# A nanobody against a Hyphomicrobiales thioesterase domain protein

A proline sits in a loop near the target's N-terminus, between a strand carrying histidine and valine and a neighbouring leucine. Its ring offers a small nonpolar surface on the target, a thioesterase domain-containing protein from Hyphomicrobiales. Every structure and outcome here is computed, and none has been tested experimentally.

Target sequence: MSDVELFPGHVSPLGLGTIPHEDVHLYSGRELLQRVVEGLYPAPPIAAVLNFALTGVEEGRTVFRGVPNKRHLNPLGMVHGGWAATLLDSALGCAVHSTLAKGEAYTTVEFKVNLTRPITPDTGEIVCEGRVIHKGRTLAVSEATLKDSNGKLLAFGTETCSIFPVANLAAR

Starting nanobody: QLQLVESGGGLVQAGGSMRLSCAASGTIPSVYPGWHRQAPGKQRELVAKINRKRTYYDDSVKGRFTISRDNTKNTVYLQMNSLKVEDTAVYYCAAIAKGLVLKRYWGQGTQVTVSS

This is the structural model for those sequences.
Amino acid sequence: MSDVELFPGHVSPLGLGTIPHEDVHLYSGRELLQRVVEGLYPAPPIAAVLNFALTGVEEGRTVFRGVPNKRHLNPLGMVHGGWAATLLDSALGCAVHSTLAKGEAYTTVEFKVNLTRPITPDTGEIVCEGRVIHKGRTLAVSEATLKDSNGKLLAFGTETCSIFPVANLAAR
Amino acid sequence: QLQLVESGGGLVQAGGSMRLSCAASGTIPSVYPGWHRQAPGKQRELVAKINRKRTYYDDSVKGRFTISRDNTKNTVYLQMNSLKVEDTAVYYCAAIAKGLVLKRYWGQGTQVTVSS
């Protein structure tokens, strides 16, 4: 597979695709996501559509980066709120994922986004940081911010995830 | 900061062989050292790349070129056999390294000229 530039200055060395199913549960969430950060898996196709990538991970924390362009505009010439929402959802969910042990899975129950400043094609690189603020046995809550390169807040959000054993998926 | 230095280029007759070397210094490349080439008036194209033990070759060089890596010397090689006039190009070493993002780095290039 040829490599793919997801946004200016960031390359996915294995192009686009999905993580092999056998690998998804071979690692803890933190280990798996670190392998994504290091370019050891293909980027998901949505990352090429929306021009973003996971660029950092620690347990309970994630960093996504992206550069929106004219293909992401709403009819009024601003970057569509859905672009921001997708980055926030990604950072919020992956922050929870980074806290999961082998054999745990999660699903998004809800997330909320507040758009605080317009984004334009001239905004440049955008950084989205996610952080788990509560982790229980069956529920996790995360928060995230979306900021421009000067640190100015563009949006923020929260997400609630349900946590359950991977065995529940395979029992069907 | 990753720096890449190519060596081994030059003039060779068609049917001959040549080995290019690319030494990396600074930060260690994290993914996919490889070779690209650019013929006069054409766009730069991928020739070969290597990730640990997996290799890729463009169809035009498959069976003739071999990419290999020596991790102890932080060097990647391109062995070029059965060279053709159409292999004439500037050959560039490329690698990807992680900083804040996964960035591609290029060497300065080395000329390979295949004469008939």
């Amino acid at each position: 597979m040829s490599d793919v530039e997801l946004f200016p200055g960031h390359v996915s060395p294995l192009g686009l695709g999905t993580i092999p199913h056998e690998d998804v549960h071979l690692y803890s969430g933190r280990e798996l996501l670190q392998r994504v950060v290091e370019g050891l898996y293909p980027a998901p196709p949505i990352a090429a559509v929306l021009n973003f990538a996971l660029t950092g991970v620690e347990e309970g924390r994630t960093v996504f980066r992206g550069v929106p362009n004219k293909r992401h505009l709403n009819p009024l010439g601003m970057v569509h709120g859905g672009w921001a929402a997708t980055l926030l959802d990604s950072a919020l969910g992956c922050a929870v994922h980074s806290t999961l042990a082998k054999g745990e899975a999660y699903t998004t129950v809800e997330f909320k986004v507040n758009l605080t400043r317009p984004i334009t094609p001239d905004t440049g690189e955008i950084v989205c940081e996610g952080r788990v603020i509560h982790k229980g046995r069956t529920l996790a809550v995360s928060e995230a911010t979306l900021k421009d390169s000067n640190g100015k807040l563009l949006a923020f959000g929260t997400e609630t995830c349900s946590i359950f054993p991977v065995a529940n998926l395979a029992a069907r | 900061q990753l720096q890449l230095v190519e060596s081994g280029g030059g003039l060779v007759q068609a049917g001959g062989s040549m080995r290019l070397s690319c030494a990396a210094s600074g930060t260690i490349p994290s993914v996919y050292p490889g070779w690209h080439r650019q013929a006069p008036g054409k766009q730069r194209e991928l020739v070969a790349k290597i990730n640990r033990k997996r290799t890729y070759y463009d169809d035009s060089v498959k069976g003739r070129f071999t990419i290999s890596r020596d991790n102890t010397k932080n060097t990647v090689y391109l062995q070029m056999n059965s060279l053709k006039v159409e292999d004439t190009a500037v050959y560039y070493c490329a690698a990807i390294a992680k900083g804040l993002v996964l960035k591609r780095y290029w060497g300065q290039g080395t000329q390979v000229t295949v004469s008939s």

Numbering is sequential along each chain and follows no antibody scheme. In the starting model, the binder's CDR3 runs along the target's His10 and Val11, while binder residues Tyr32, Ile96 and Leu102 gather around target Pro13.

## V101G

With V101G, the binder's predicted association with the target deteriorates sharply. Val101, in CDR3, rests against the target's Phe7 and His10, whereas the glycine design cannot be placed reliably. Losing the side chain and loosening the backbone may both contribute. Valine stays.

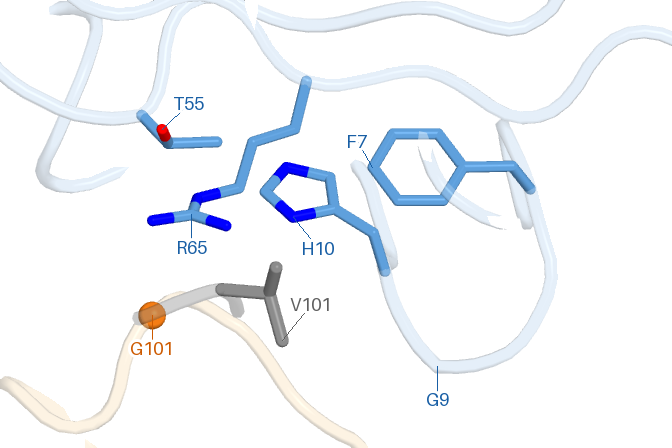
V101G, with the old side chain in gray, the new residue in orange and target residues including Phe7 and His10 in blue. Here and below, any dashes link polar atoms that lie close in one sampled model; the discussion ignores those that don't recur across predictions.

## R52G

For this binder, R52G is predicted to be roughly binding-neutral. Arg52, in CDR2, lies near the target's similarly charged Arg35. Glycine makes no lasting contact, and binder Tyr32 gains a hydrogen bond to the backbone of target Gly39. Any relief of repulsion seems to matter little, and the starting design is kept.

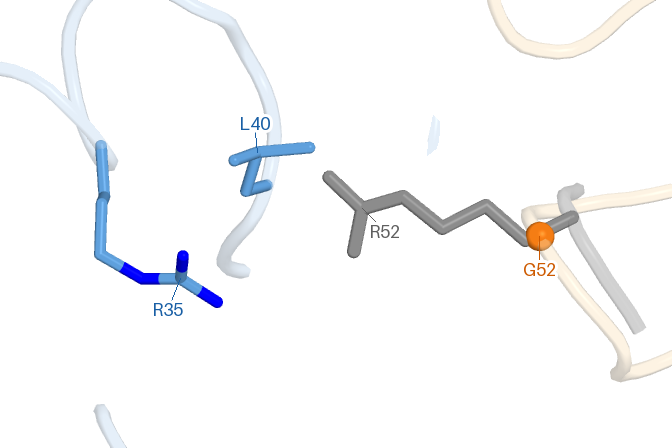
R52G beside target Arg35 and Leu40.

## L102K

The L102K design's modelled affinity is far lower than that of the best design so far. In CDR3, Leu102 hydrogen-bonds through its backbone to the target's His10 and Val11, and nestles against His10, Pro13 and Glu38. With lysine, no dependable binding mode emerges. A charged tip probably suits this partly nonpolar spot poorly, despite the nearby glutamate. Leucine stays.

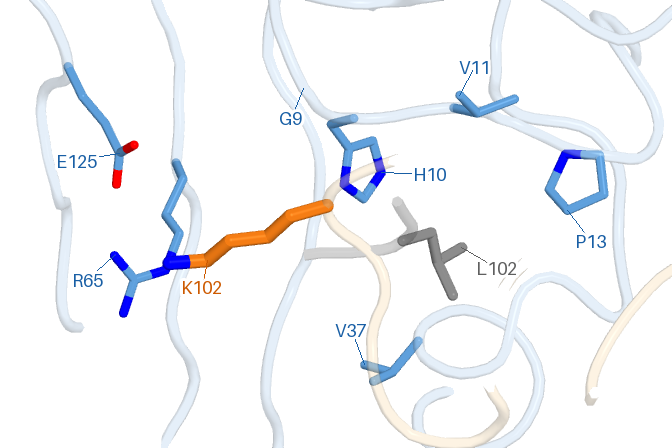
L102K laid onto the earlier design's pose, near target His10, Val11 and Pro13.

## Y32W, L100Y and R104G

With Y32W, L100Y and R104G, computed association becomes much weaker. Beforehand, CDR1's Tyr32 lies against target Pro13 and Leu14. In CDR3, Leu100 grazes target Thr55 and Arg65, while Arg104 forms a salt bridge with target Asp3 and touches Val11. The mutant's position is uncertain. The lost charge pair or either bulkier ring could be responsible, and all three mutations are dropped.

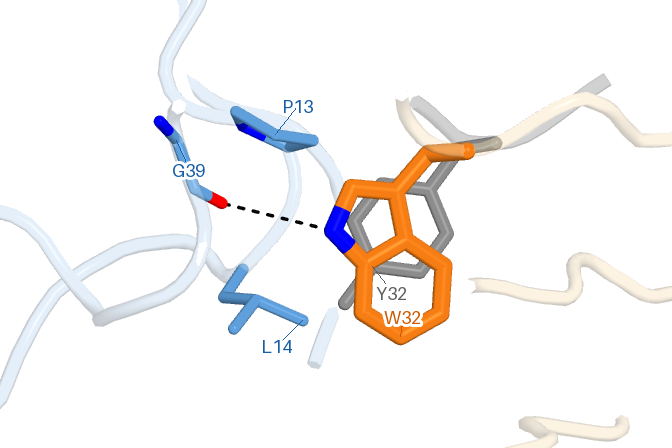
Y32W with target Pro13, Leu14 and Gly39.

## K49W and R104M

Together, K49W and R104M greatly hinder predicted binding. Lys49, in CDR2, donates hydrogen bonds to the backbone of target Met1 and Pro13, a role that bulky tryptophan is unlikely to fill. Methionine cannot replace the salt bridge from binder Arg104 to target Asp3. The model finds no convincing complex, the two effects cannot be separated, and neither mutation is kept.

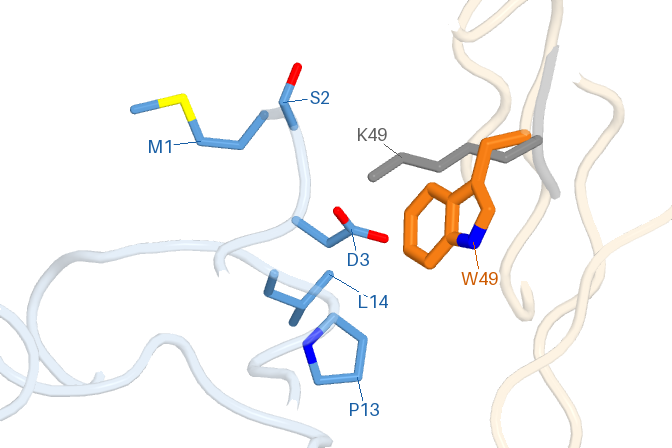
K49W laid onto the earlier design's pose, near target Met1, Asp3 and Pro13.

## P29K and Y56E

The design with P29K and Y56E has a higher expected affinity than the best design so far. Position 29, in CDR1, has no regular partner as either proline or lysine. In CDR2, Tyr56 has none either, but Glu56 hydrogen-bonds to the backbone of target Met1. Binder Tyr32 also gains a bond to the backbone of target Gly39. The contacts point to Glu56, although it is not tested alone. Both mutations carry forward.

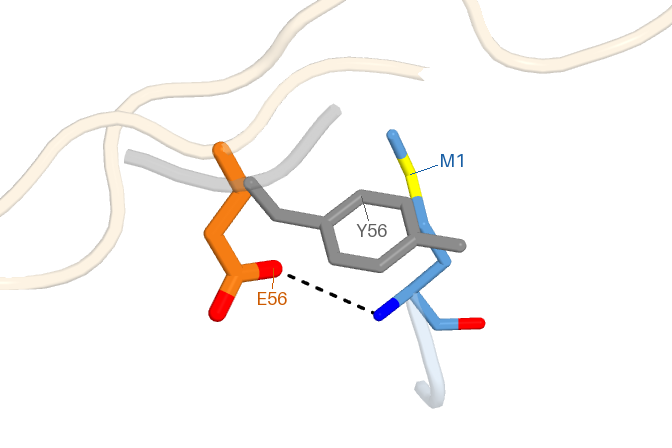
Y56E beside target Met1.

## I28L, K98L and K103R

With I28L, K98L and K103R, modelled association improves. In CDR3, Lys98 touches target Val37 and hydrogen-bonds to the backbone of Thr55. Leucine gives up that bond but lies against both Val37 and Glu38, suggesting that nonpolar packing serves well here. Binder position 28 stays out of the interface, and position 103 still only brushes target Gly9.

Elsewhere, binder Ser30, Leu100 and Val101 gain contact with target Glu38, Arg65 and Thr55 respectively, while binder Arg104 leaves target Val11. No single mutation can take the credit, and all three are kept.

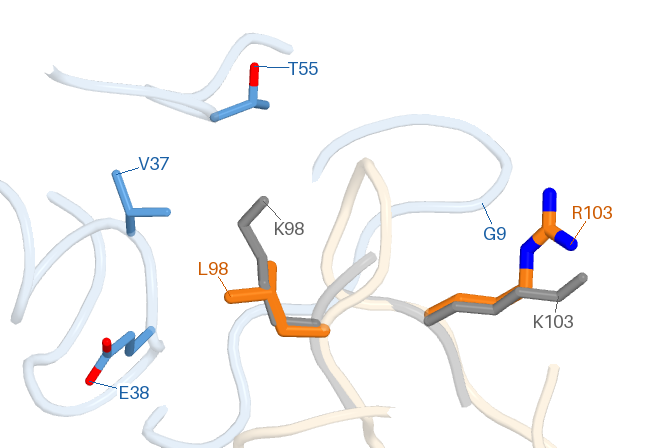
K98L and K103R with target Gly9, Val37, Glu38 and Thr55.

## N51V

For this binder, N51V makes little difference to predicted binding. Asparagine and valine at this CDR2 position both lean on target Leu14. Binder Leu102 regains target Pro13, but binder Ser30, Ile96 and Val101 lose contact with target Glu38, Asp3 and Thr55 respectively. The changes may offset one another, and the mutation is not adopted.

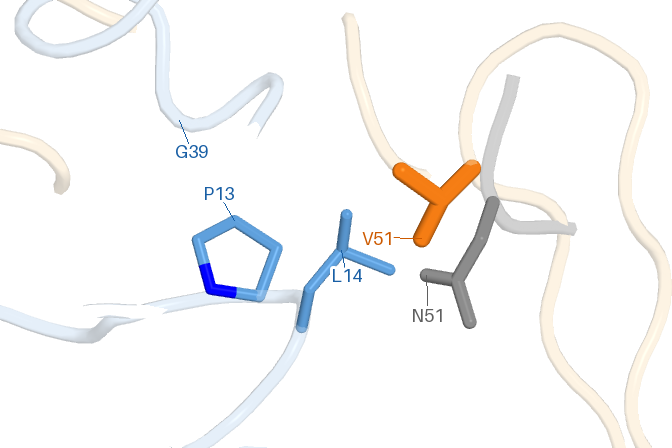
N51V with target Pro13, Leu14 and Gly39.

## D58Y, L98M and L102R

Computed affinity for the design with D58Y, L98M and L102R falls far below that of the best design so far. Binder Asp58 has no persistent contact to lose, whereas Leu98 meets target Val37 and Glu38, and Leu102 meets target His10 and Glu38. The mutant has no trustworthy placement. Arginine at 102 is the leading suspect, given the result with lysine, but it is not isolated. None of these mutations is kept.

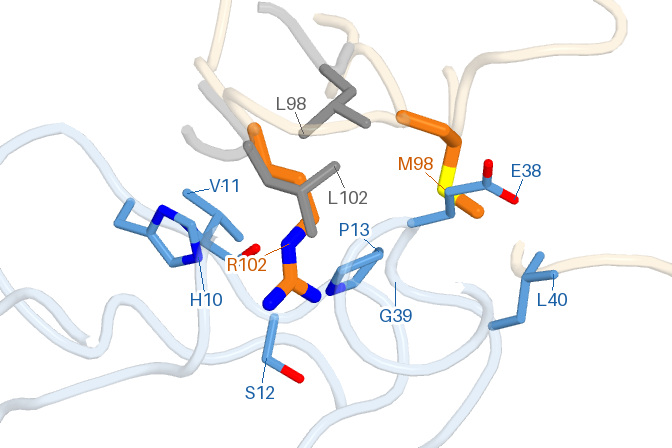
L102R and L98M near target His10, Val11, Pro13 and Glu38.

## K49A

With K49A, predicted association deteriorates greatly. Binder Lys49 at this stage hydrogen-bonds to target Ser2, and alanine holds no contact. Binder Ser30 and Tyr32 also lose contacts with target Glu38, and Asn51 parts from target Leu14, although binder Val101 picks up target Phe7. The long polar lysine seems to help seat both CDR1 and CDR2, and it stays.

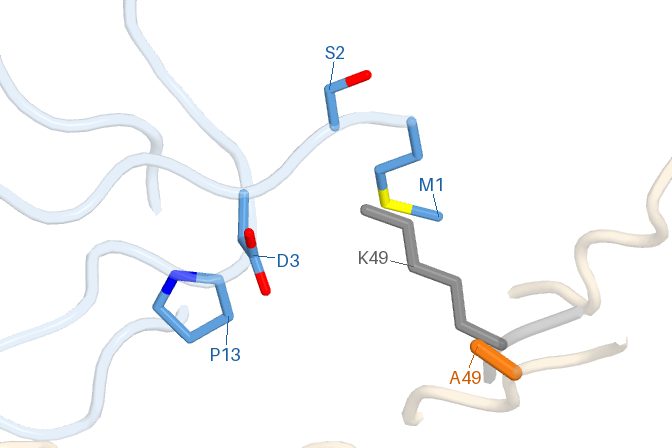
K49A with target Met1, Ser2, Asp3 and Pro13.

## V31T

For this binder, V31T helps modelled binding. Neither valine nor threonine at this CDR1 position consistently touches the target, so direct contacts do not explain the gain. Elsewhere, binder Lys49 and Glu56 settle against target Met1, and Leu102 against target Pro13. Binder Ser30, Ile96 and Leu100 lose their packing against target Glu38, Asp3 and Arg65 respectively. Thr31 carries forward.

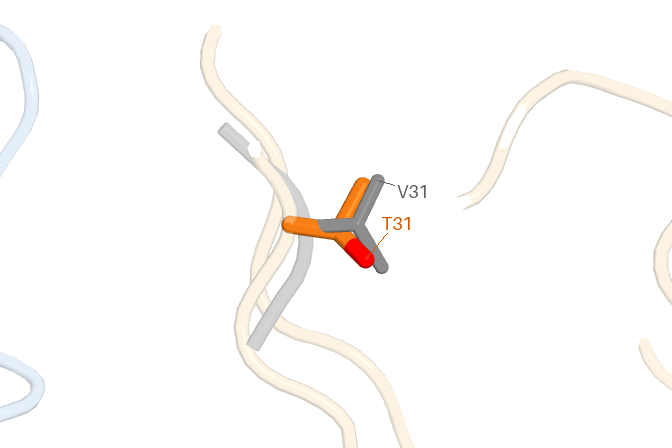
V31T, with no target residue close enough to be drawn.

## Y32S and L102I

The design with Y32S and L102I has a much lower predicted affinity than the best design so far. Binder Tyr32 covers target Pro13 and Gly39 and hydrogen-bonds to the backbone of Glu38 and Gly39. Serine is probably too short to do the same. Isoleucine keeps binder position 102 nonpolar but branches closer to the backbone, which might disturb its pairing with target Val11. No reliable complex is found, either mutation could be the cause, and both are dropped.

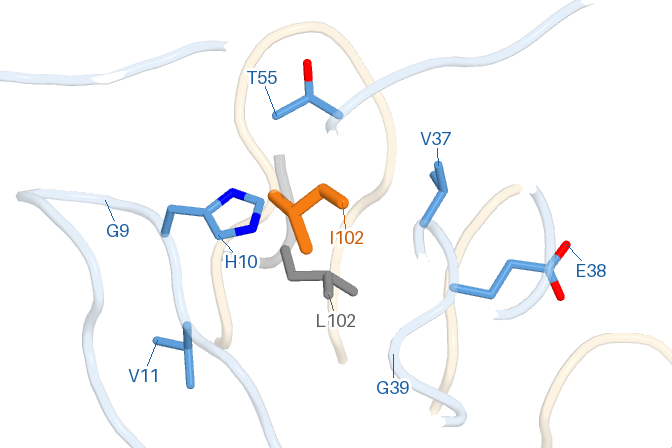
L102I near target His10, Val11 and Glu38.

## N51A, R54I and E56Y

With N51A, R54I and E56Y, all in CDR2, computed association worsens greatly. Ala51 gives up target Leu14 and only skims Leu40, while position 54 has no stable contact before or after. Binder position 56 moves from target Met1 to Leu14.

Binder Lys49 also loses Met1, and Tyr32 and Leu98 lose packing against target Gly39 and Val37 respectively. Release of the target's N-terminus may explain the decline, though the mutations are not tested separately. None is kept.

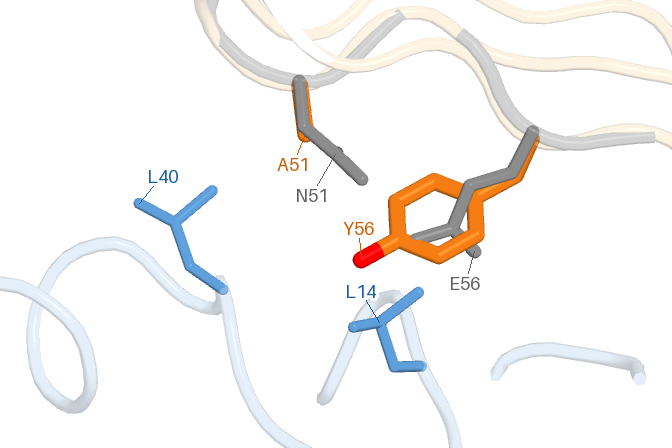
E56Y and N51A near target Leu14 and Leu40, with the old binder laid onto the new pose.

## V101T and L102N

For this binder, V101T and L102N severely hinder modelled binding. Binder Val101 and Leu102 both rest on target His10, and the leucine also reaches target Pro13 and Glu38. With threonine and asparagine, the binder cannot be placed with any confidence. Polar side chains probably replace this packing poorly, though either mutation alone might account for the loss. Both are dropped.

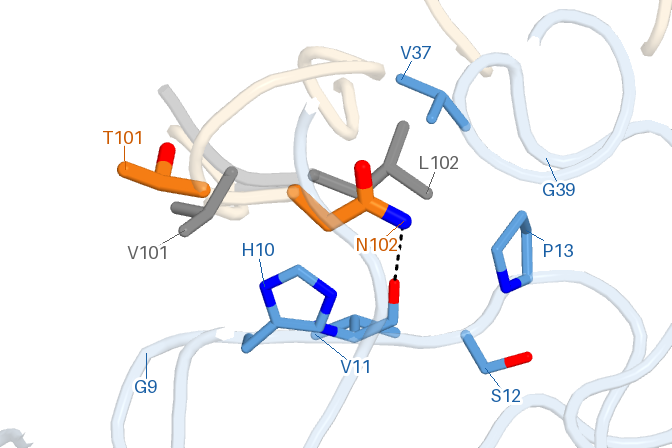
L102N and V101T near target His10, Val11 and Pro13.

## N51V on the Thr31 background

The N51V design's predicted affinity is now higher than that of the best design so far. Binder Val51 meets target Leu14, as asparagine does. Framework Leu46 gains contact with target Ser2, and binder Arg54 and Leu100 reach target Leu14 and Arg65 respectively. Binder Tyr32 and Leu98 lose packing against target Gly39 and Val37.

Valine is a natural partner for leucine, but that alone cannot explain the gain, since the same mutation is about neutral with Val31. Its benefit may depend on the surrounding loops. Val51 is kept.

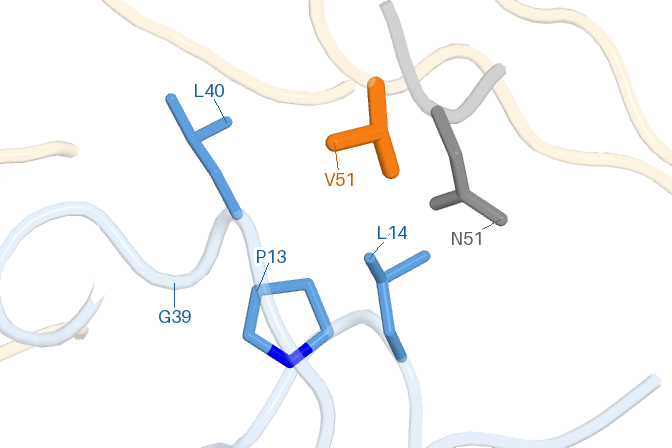
N51V with target Pro13, Leu14, Gly39 and Leu40.

## I28L, P29K, V31T, N51V, Y56E, K98L and K103R together

The best design overall carries these seven mutations. Its predicted binding is far better than that of the starting nanobody, and its interface is modelled with confidence.

Final nanobody: QLQLVESGGGLVQAGGSMRLSCAASGTLKSTYPGWHRQAPGKQRELVAKIVRKRTEYDDSVKGRFTISRDNTKNTVYLQMNSLKVEDTAVYYCAAIALGLVLRRYWGQGTQVTVSS

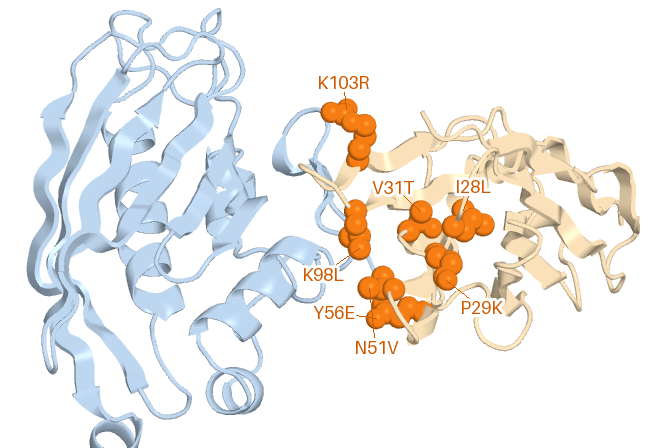
The whole final complex, with the target in pale blue, the binder in pale orange and the side chains that differ from the start as orange spheres.

## What this target wants from a binder

The predictions favor a CDR3 that pairs its backbone with target Val11 and covers His10 and Pro13 with aliphatic side chains, here binder Ile96, Val101 and Leu102. Binder Tyr32 links target Pro13 to the backbone of Glu38, and binder Arg104 supplies a positive charge for target Asp3, although neither is tested alone. Lysine at binder position 49 holds the target's N-terminus, apparently helped by glutamate at 56. Leucine at 98, threonine at 31 and, alongside that threonine, valine at 51 complete the preferred pattern.

The clearest things to avoid in the binder are glycine at 101, lysine at 102 and alanine at 49, each of which sharply lowers predicted binding on its own. Every design that replaces Leu102 fares far worse, whether with a charged, polar or differently branched side chain, so the predictions favor leaving that leucine in place.